The starting design is a 113-residue nanobody directed at a CRM domain-containing protein from Pseudomonadota.

Target: MNPIEKKKLKAQAHPLKPVVMIGQSGLTPAVLKEINVALDAHELIKVKIRAERDERTVISEQICTETQAELVQSVGQVAVIYRKNPKK

Starting nanobody: EVQLVESGGGVVQPGGSLRLSCVASRIPVPIPLMAWYRQTPGNQRDWLATILITGRAAYADSVKGRFTVSRDNAKNTVYLQMNSLRPEDTALYYCRDRFGGYWGQGTLVTVSS

This is the structural model for those sequences.
């Protein structure tokens, strides 16, 4: 993703609300399925990650690896991720 | 169902080192997210470190520079190397599968002179 695309996606993400939350149960297969469904439907989503700051970073990396999404930004406990759906 | 077994706890003097192991079994693939926690009586379990399948890790501020987490995916094992141990590091140490949410039974570390 080039810097121009990333800046555009950050602006588009600003008004969005988190659609998935990762809590005490962790990054489970059920949560990953929910993220994949949301990425297919919306391409650009917010995921709230309730963990210590440094742990949030590695959890965000794992989410992007598992879903093949790109990290657009992290603000507080929220990760903004993007995955293009070619069927749209 | 995943089974996690910690080992390597014991008694050490202040300034000493210990290496803890956590072996995961009853799972066909390495666990994507493994974490270490510790607990003293009457308190919640404190997060110490989390390690990805790739070896990338994150640490709590209280242990940065003293503790190192690593893993051997062929053995489905995660390690916690603890250096420069202090009396306040005395605790029951747990590993946790952060992907599936499972806990081990814990291994006791005592740091005393």
């Amino acid at each position: 993703m080039n810097p121009i695309e990333k800046k555009k996606l950050k602006a588009q993400a600003h008004p969005l609300k988190p659609v998935v939350m990762i809590g005490q149960s962790g990054l489970t297969p059920a949560v990953l399925k929910e993220i994949n469904v949301a990425l297919d439907a919306h391409e650009l989503i917010k995921v709230k990650i309730r963990a210590e700051r440094d742990e949030r970073t590695v959890i965000s990396e794992q989410i992007c690896t598992e879903t093949q999404a790109e990290l657009v930004q992290s603000v507080g406990q929220v990760a903004v991720i993007y995955r293009k759906n070619p069927k749209k | 169902e995943v089974q996690l077994v910690e080992s390597g706890g014991g008694v050490v003097q202040p300034g000493g080192s210990l290496r803890l192991s956590c072996v995961a079994s009853r799972i066909p693939v390495p666990i994507p997210l493994m974490a270490w926690y510790r607990q003293t009586p009457g308190n919640q379990r404190d997060w110490l470190a989390t390690i990805l399948i790739t070896g990338r890790a994150a640490y709590a501020d209280s242990v940065k520079g003293r503790f190192t987490v690593s893993r051997d995916n062929a053995k489905n094992t995660v390690y916690l190397q603890m250096n420069s141990l202090r009396p306040e590091d005395t605790a029951l140490y747990y590993c946790r599968d952060r992907f599936g949410g499972y806990w081990g039974q814990g291994t006791l570390v005592t740091v005393s002179s």

All structures and binding effects here are model predictions, so experiments might show something different. Residues are numbered sequentially along each chain, and belong to the binder unless labelled as the target's.

The nanobody sits on a largely helical, acidic surface. In CDR1, P32 rests on target Q62, and L33 on target L27 and Q62. In CDR2, T50, L52 and A58 gather around target V58, while R56 forms a salt bridge with target E61. In CDR3, R98 pairs with target E55, and F99 covers a hydrophobic patch made by target L27, P29 and L32. From the framework, K64 pairs with target D54.

Each design is made from, and compared with, the best one so far, called the parent.

## Design 1: A58N

Does A58N, in CDR2, make this binder stickier to the target? No, it is predicted to be far less sticky, and the parent stays.

The methyl group of A58 fits against target D54 and V58. Asparagine is larger and polar, so it may crowd that spot. The variant cannot be placed reliably on the target, which leaves this an inference from the parent.

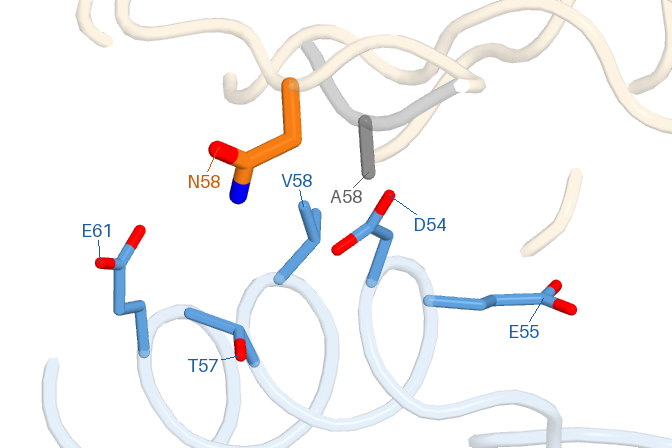
A58N beside target D54, E55, T57, V58 and E61, with the old side chain gray, the new one orange and target residues blue. Only one of the repeated predictions is pictured each time, with dashes for its possible hydrogen bonds; the text follows the consensus of the predictions, so the two can differ.

## Design 2: F99L and G100D

Is the effect of F99L with G100D, both in CDR3, enhancing, neutral or detrimental? It is detrimental to predicted affinity, so neither is kept.

In the parent, F99 lies across target L27, P29 and L32, while G100 only grazes target S25. Leucine may cover the patch less fully than a ring, and aspartate brings negative charge toward an acidic target. With no dependable pose and both changed together, the cause stays open.

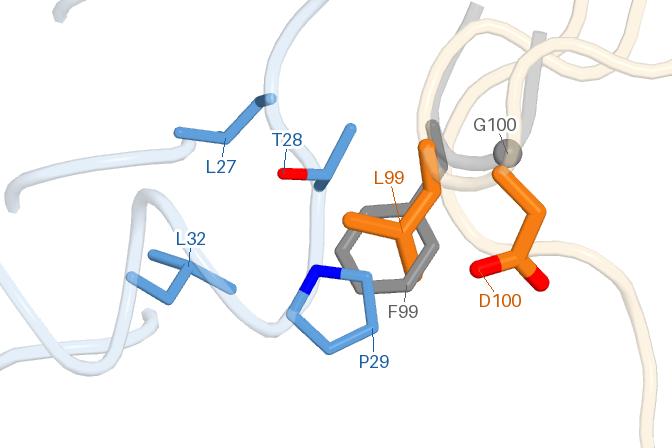
F99L and G100D with target L27, T28, P29 and L32.

## Design 3: L33G and R56K

How would L33G in CDR1 and R56K in CDR2 change the interaction? They would be expected to weaken it, and the parent stands.

Glycine removes the side chain that meets target L27 and Q62. Lysine keeps the charge that R56 offers target E61, but has a shorter reach and lacks arginine's flat end group. Either could matter, and the variant's placement is too uncertain to tell.

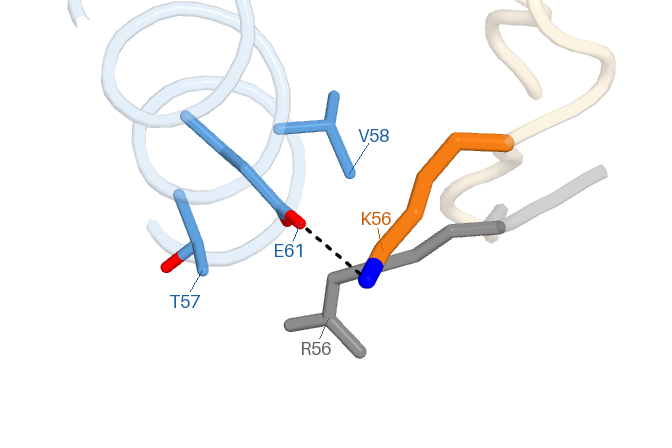
R56K with target T57, V58 and E61.

## Design 4: I53T

Does I53T, in CDR2, compromise binding relative to the parent? No, it is a predicted improvement, and this design becomes the parent.

Neither I53 nor T53 holds a lasting contact with the target here, so the contacts do not explain the gain. A smaller, more polar side chain may simply suit the loop.

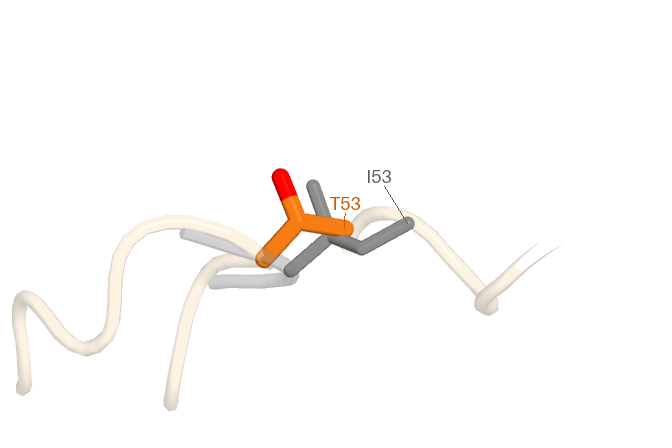
I53T, with no target residue near enough to be drawn.

## Design 5: F99G

Would F99G tighten or loosen the grip on the target? It loosens the modelled grip, so F99 stays.

The parent's ring rests on target P29 and L32. G99 gives up that packing and makes a backbone hydrogen bond with target T28 instead. The bond apparently does not repay the loss of buried hydrophobic surface.

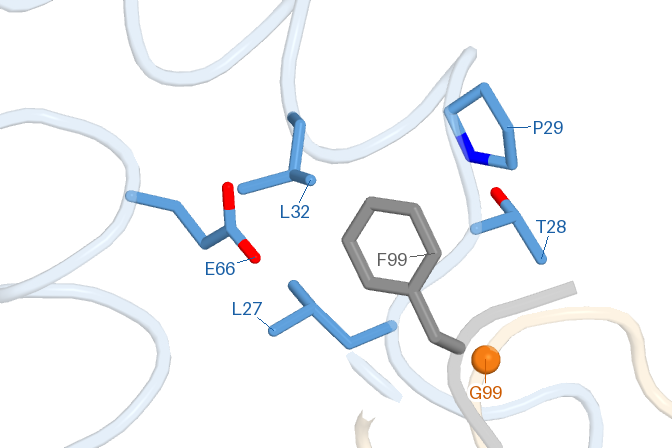
F99G with target L27, T28, P29, L32 and E66.

## Design 6: F99W

Does F99W make the binder stickier? No, it is predicted to be about equally sticky, and the parent is retained.

Tryptophan keeps the contacts with target P29 and L32 and also reaches target L27 and E66. Set beside the glycine result, this suggests that covering the patch matters, but that phenylalanine already covers enough of it.

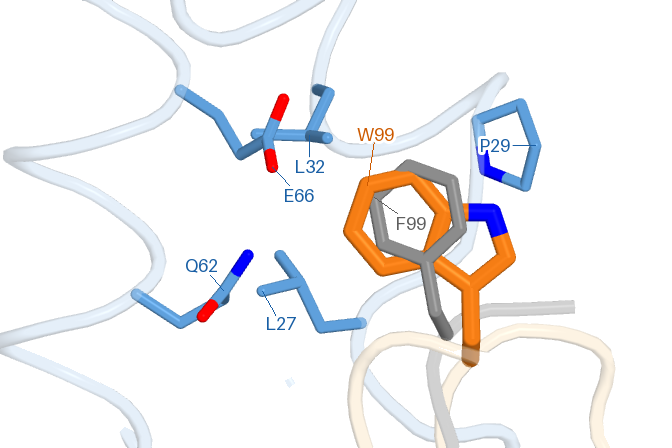
F99W with target L27, P29, L32, Q62 and E66.

## Design 7: L33S and T50F

Are L33S and T50F together enhancing, neutral or detrimental? They are strongly detrimental to computed affinity, and both are dropped.

In the parent, L33 touches target L27 and Q62, while T50 hydrogen-bonds to target E55 and lies against target V58. Serine offers little hydrophobic surface, and phenylalanine replaces a hydroxyl with a ring that may not fit. No reliable pose emerges to distinguish these possibilities.

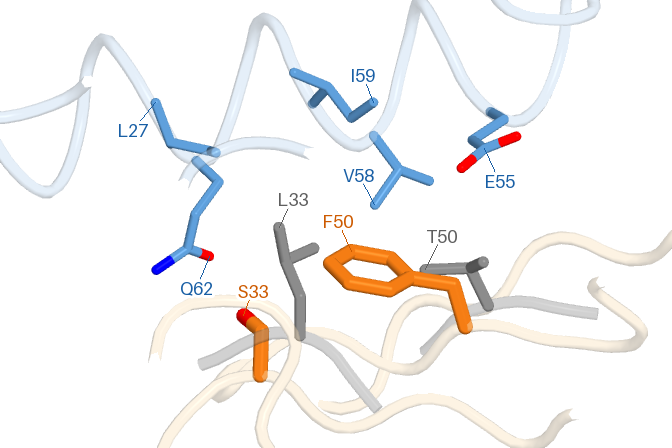
T50F and L33S with target L27, E55, V58, I59 and Q62.

## Design 8: R56N and R98W

How would R56N with R98W change the interaction? They are predicted to weaken it greatly, leaving the parent in place.

R56 pairs with target E61. R98 pairs with target E55 and bonds to the backbone of target Q24 and L27. The variant loses both positive charges, adds a bulky ring and finds no convincing position. Lost attraction or crowding could be responsible, but neither substitution can be singled out.

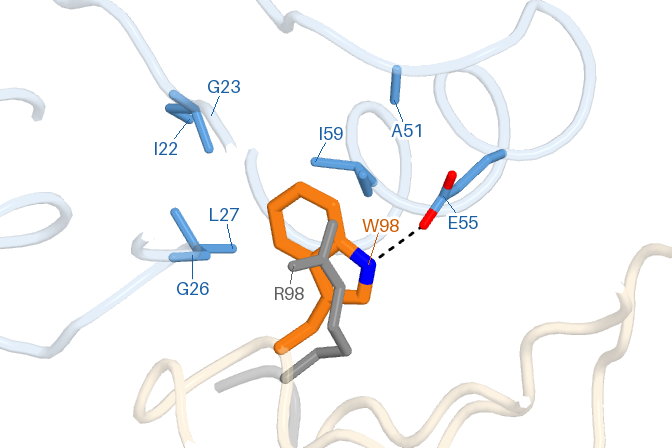
R98W with target I22, G23, G26, L27, A51, E55 and I59.

## Design 9: L52N and G100D

Does L52N with G100D compromise binding? No, predicted binding improves, and both are carried forward.

L52 only leans on target V58. N52 keeps that contact, meets target Q62, and hydrogen-bonds to target E61 and the backbone of target V58. Next door, T53 now bonds to target Q62, and L33 reaches target I59, although T50 and A58 leave target V58. Framework D61 also moves away from the like charge of target D54.

Position 100 merely brushes target P29 before and after. The new polar network is thus the likelier source of the gain, though L52N is not tested alone.

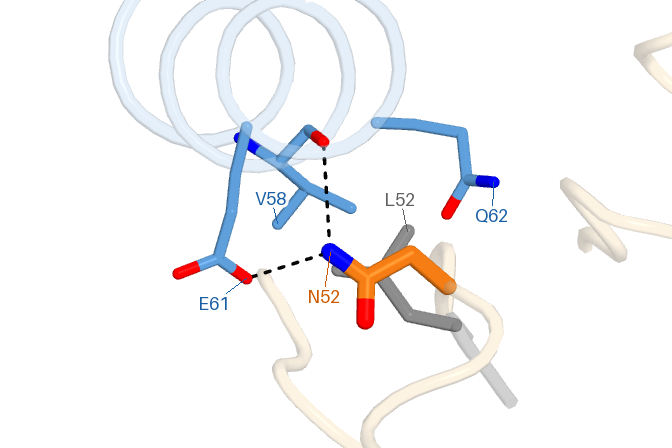
L52N with target V58, E61 and Q62.

## Design 10: N52R and T54Y

Would N52R and T54Y, both in CDR2, tighten or loosen the grip? They loosen it sharply in the model, and neither is kept.

R52 gains a salt bridge with target E61 and hydrogen bonds to target Q62 and T65. However, the bond to the backbone of target V58 disappears, T53 loses its bonds to target Q62, and Y54 gives up the bond T54 makes to target E61. A favorable charge pair seemingly cannot make up for the disrupted network.

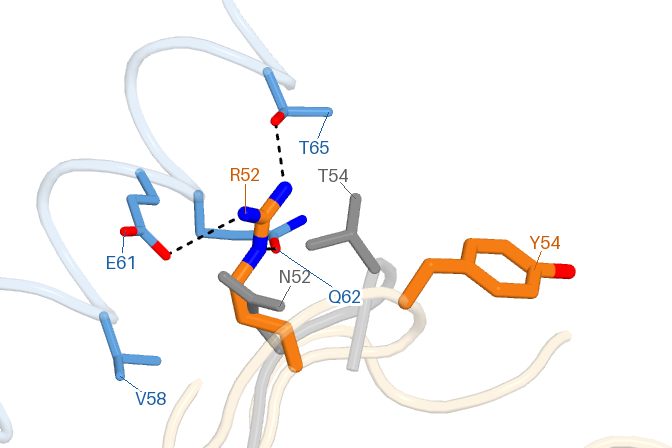
N52R and T54Y with target V58, E61, Q62 and T65.

## Design 11: T54K and D100G

Do T54K and D100G make the binder stickier? Yes, it is predicted to be stickier, and it becomes the parent.

K54 trades threonine's hydrogen bond to target E61 for packing along target E61 and T65, while the restored G100 makes no lasting contact. Elsewhere, R56, A58 and F99 pick up packing, as L33 leaves target I59 and W47 and R96 lose hydrogen bonds. Both substitutions make the binder more positive, which may suit this acidic surface, but their effects cannot be separated.

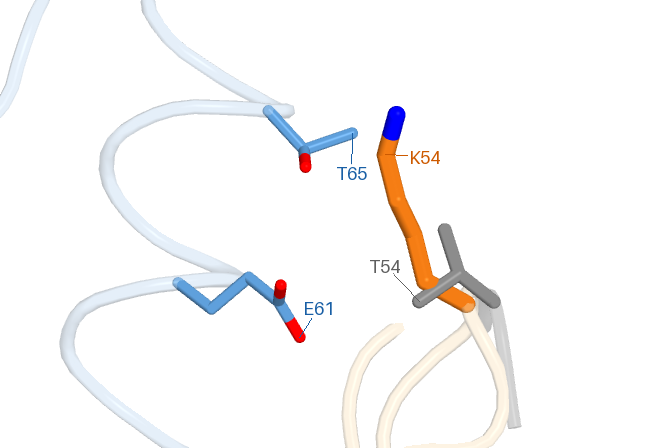
T54K with target E61 and T65.

## Design 12: N52L and T53L

Is N52L with T53L enhancing, neutral or detrimental? The pair is highly detrimental to predicted affinity and is discarded.

L52 retains only the packing on target V58, and L53 loses hold of target Q62. Nearby, P32, K54 and R56 also shed some packing. Leucine side chains cannot form hydrogen bonds, so the result supports the idea that this loop relies on its polar network.

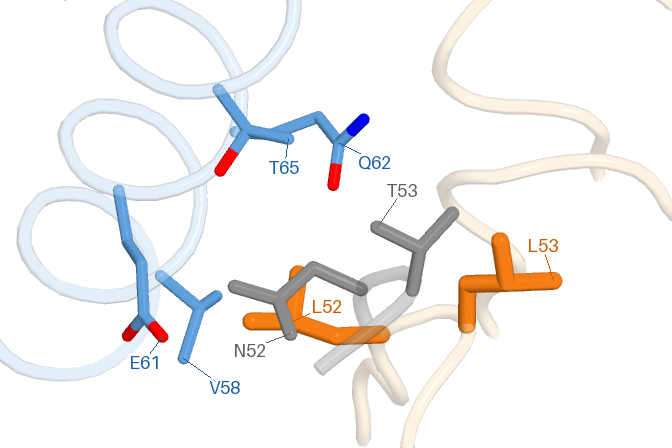
N52L and T53L with target V58, E61, Q62 and T65.

## Design 13: P28T and V29R

How would P28T and V29R, in CDR1, change the interaction? They would be expected to strengthen it, and both pass into the parent.

V29 has no steady partner, whereas the longer, positive R29 forms a salt bridge with target E66. L33 regains target I59 and W47 bonds to target E55, while K54 leaves target T65. The salt bridge is a plausible cause. Binder position 28 stays off the target, though removing its proline could help by freeing the loop.

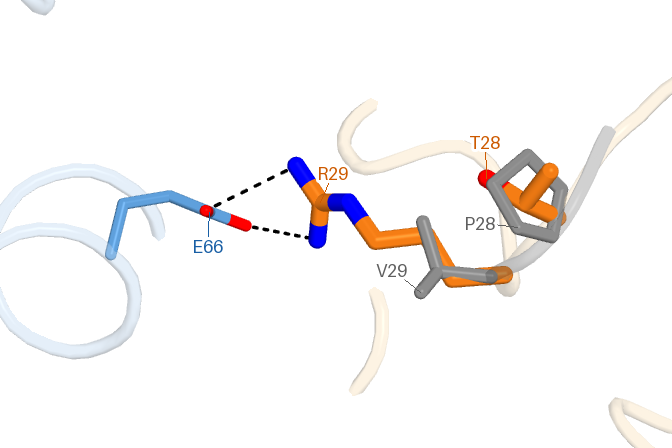
V29R and P28T with target E66.

## Design 14: R98E

Does R98E, in CDR3, compromise binding relative to the parent? No, computed binding improves, and E98 is carried forward.

The salt bridge to target E55 is lost, and E98 only skims target S25 and L27. W47 and T50 also lose their hydrogen bonds to target E55, and L33 leaves target I59, while K54 gains packing on target E61. These contacts do not explain the improvement, but they do suggest that the R98 salt bridge is dispensable in this parent.

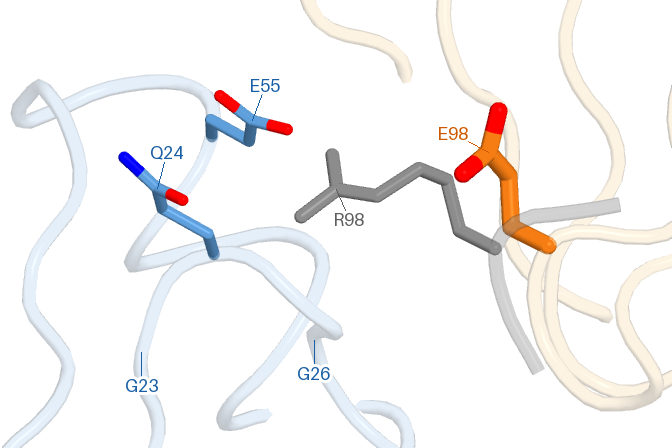
R98E with target G23, Q24, G26 and E55.

## Design 15: N52D and T53N

Would N52D with T53N tighten or loosen the grip? The predicted grip is far looser, so the parent stays.

Aspartate resembles asparagine in shape, but its side chain cannot donate hydrogen bonds to target E61 or the backbone of target V58, and its charge may repel that glutamate. N53 may also fit target Q62 less well than threonine does. Both ideas come from the parent, since the variant has no trustworthy pose.

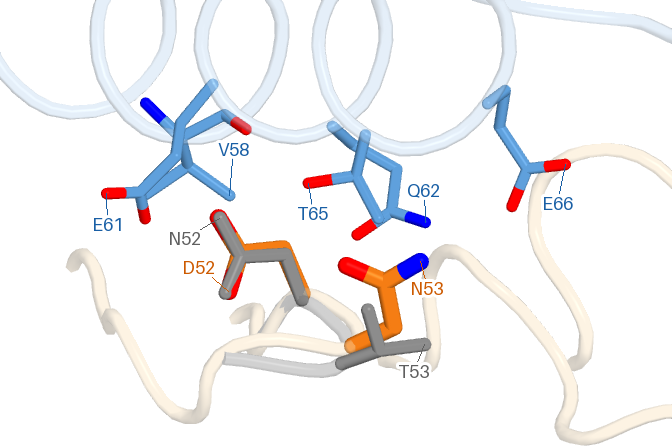
N52D and T53N laid onto the parent's pose, with target V58, E61, Q62, T65 and E66.

## Design 16: R29K

Does R29K make the binder stickier? No, it is modelled as about equally sticky, and R29 remains.

Lysine forms a salt bridge with target E66 just as arginine does. The position appears to need a positive charge on a long side chain, with little preference between the two.

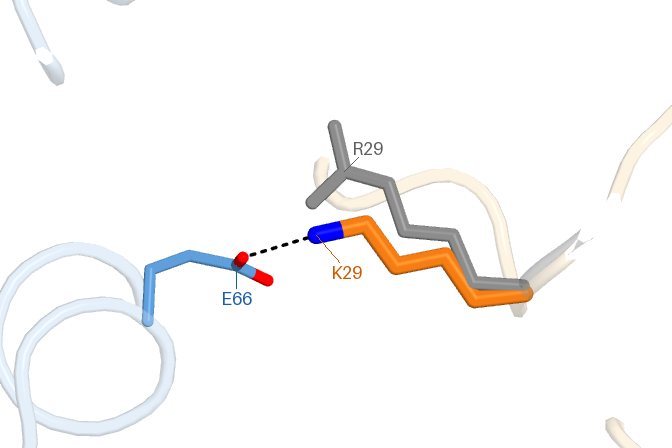
R29K with target E66.

## Design 17: P32F and R56G

Are P32F and R56G together enhancing, neutral or detrimental? They are severely detrimental to predicted affinity, and neither is adopted.

F32 touches target Q62 and E66, as proline does. G56, however, loses arginine's salt bridge with target E61 and nearly all its packing along target T57, V58 and E61. R29 also parts from target E66. Removing R56 is the most visible loss, but the ring at position 32 may disturb CDR1 as well.

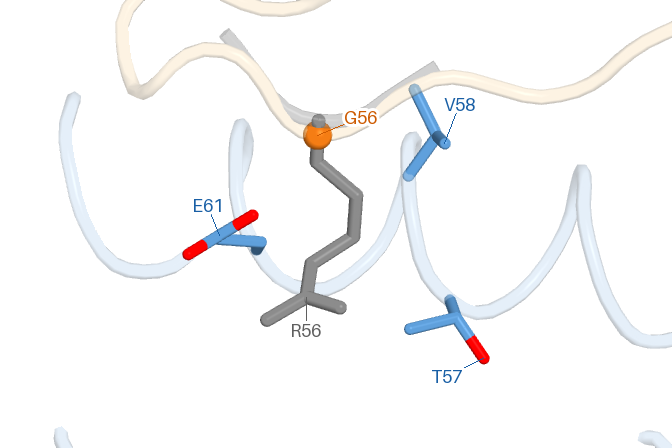
R56G with target T57, V58 and E61.

## Design 18: P32L and F99Y

How would P32L with F99Y change the interaction? They are predicted to weaken it greatly, and the parent is kept.

P32 sits on target Q62 and E66, and F99 on target L27, T28, P29 and L32. Leucine removes proline's constraint on the loop, while tyrosine may push a hydroxyl into a mostly nonpolar site. The variant has no well-defined placement, so either or both could be at fault.

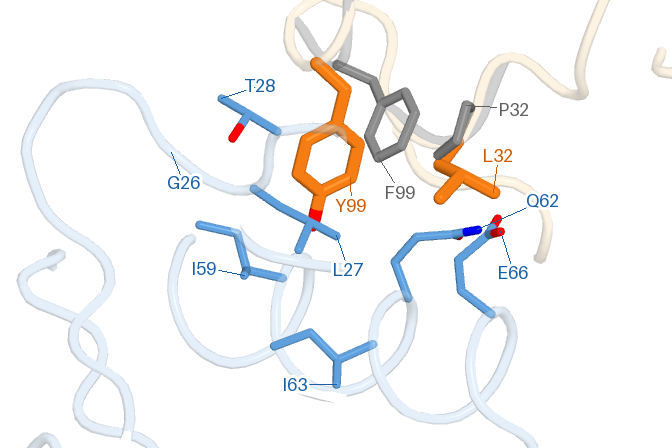
F99Y and P32L laid onto the parent's pose, with target G26, L27, T28, I59, Q62, I63 and E66.

## What the predictions favor

The best overall is design 14, predicted to bind far better than the start, with a confidently modelled interface. It carries P28T, V29R, L52N, I53T, T54K and R98E.

Final nanobody: EVQLVESGGGVVQPGGSLRLSCVASRITRPIPLMAWYRQTPGNQRDWLATINTKGRAAYADSVKGRFTVSRDNAKNTVYLQMNSLRPEDTALYYCRDEFGGYWGQGTLVTVSS

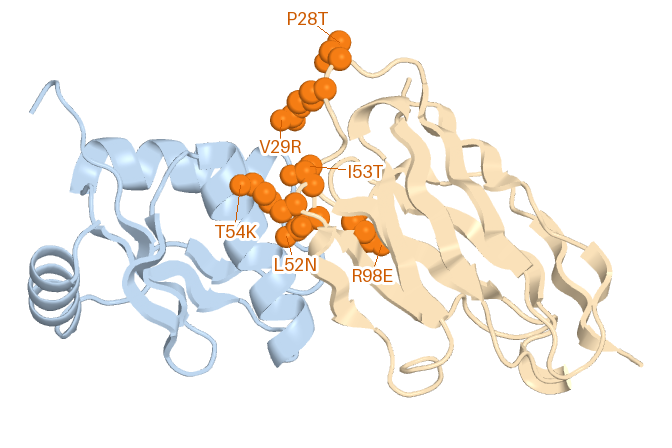
The final complex, with the target pale blue, the binder pale orange and side chains that differ from the start as orange spheres.

The predictions favor compact hydrogen-bonding residues in CDR2: asparagine at 52 and threonine at 53, facing target V58, E61 and Q62. Around them, long positive side chains meet the target's acids, with arginine or lysine at 29 for target E66, K54 and R56 for target E61, and K64 for target D54. Positive charge is not favored everywhere, since glutamate does better than arginine at 98. The hydrophobic patch at target L27, P29 and L32 suits phenylalanine or tryptophan at 99, with L33 and P32 packing nearby, and position 58 seems best kept small.

The clearest things to avoid are asparagine at 58 and glycine at 99. On the less direct evidence of paired substitutions, the predictions also disfavor charged or hydrophobic residues at 52, a bulky ring at 50, shrinking L33, and replacing P32 or R56.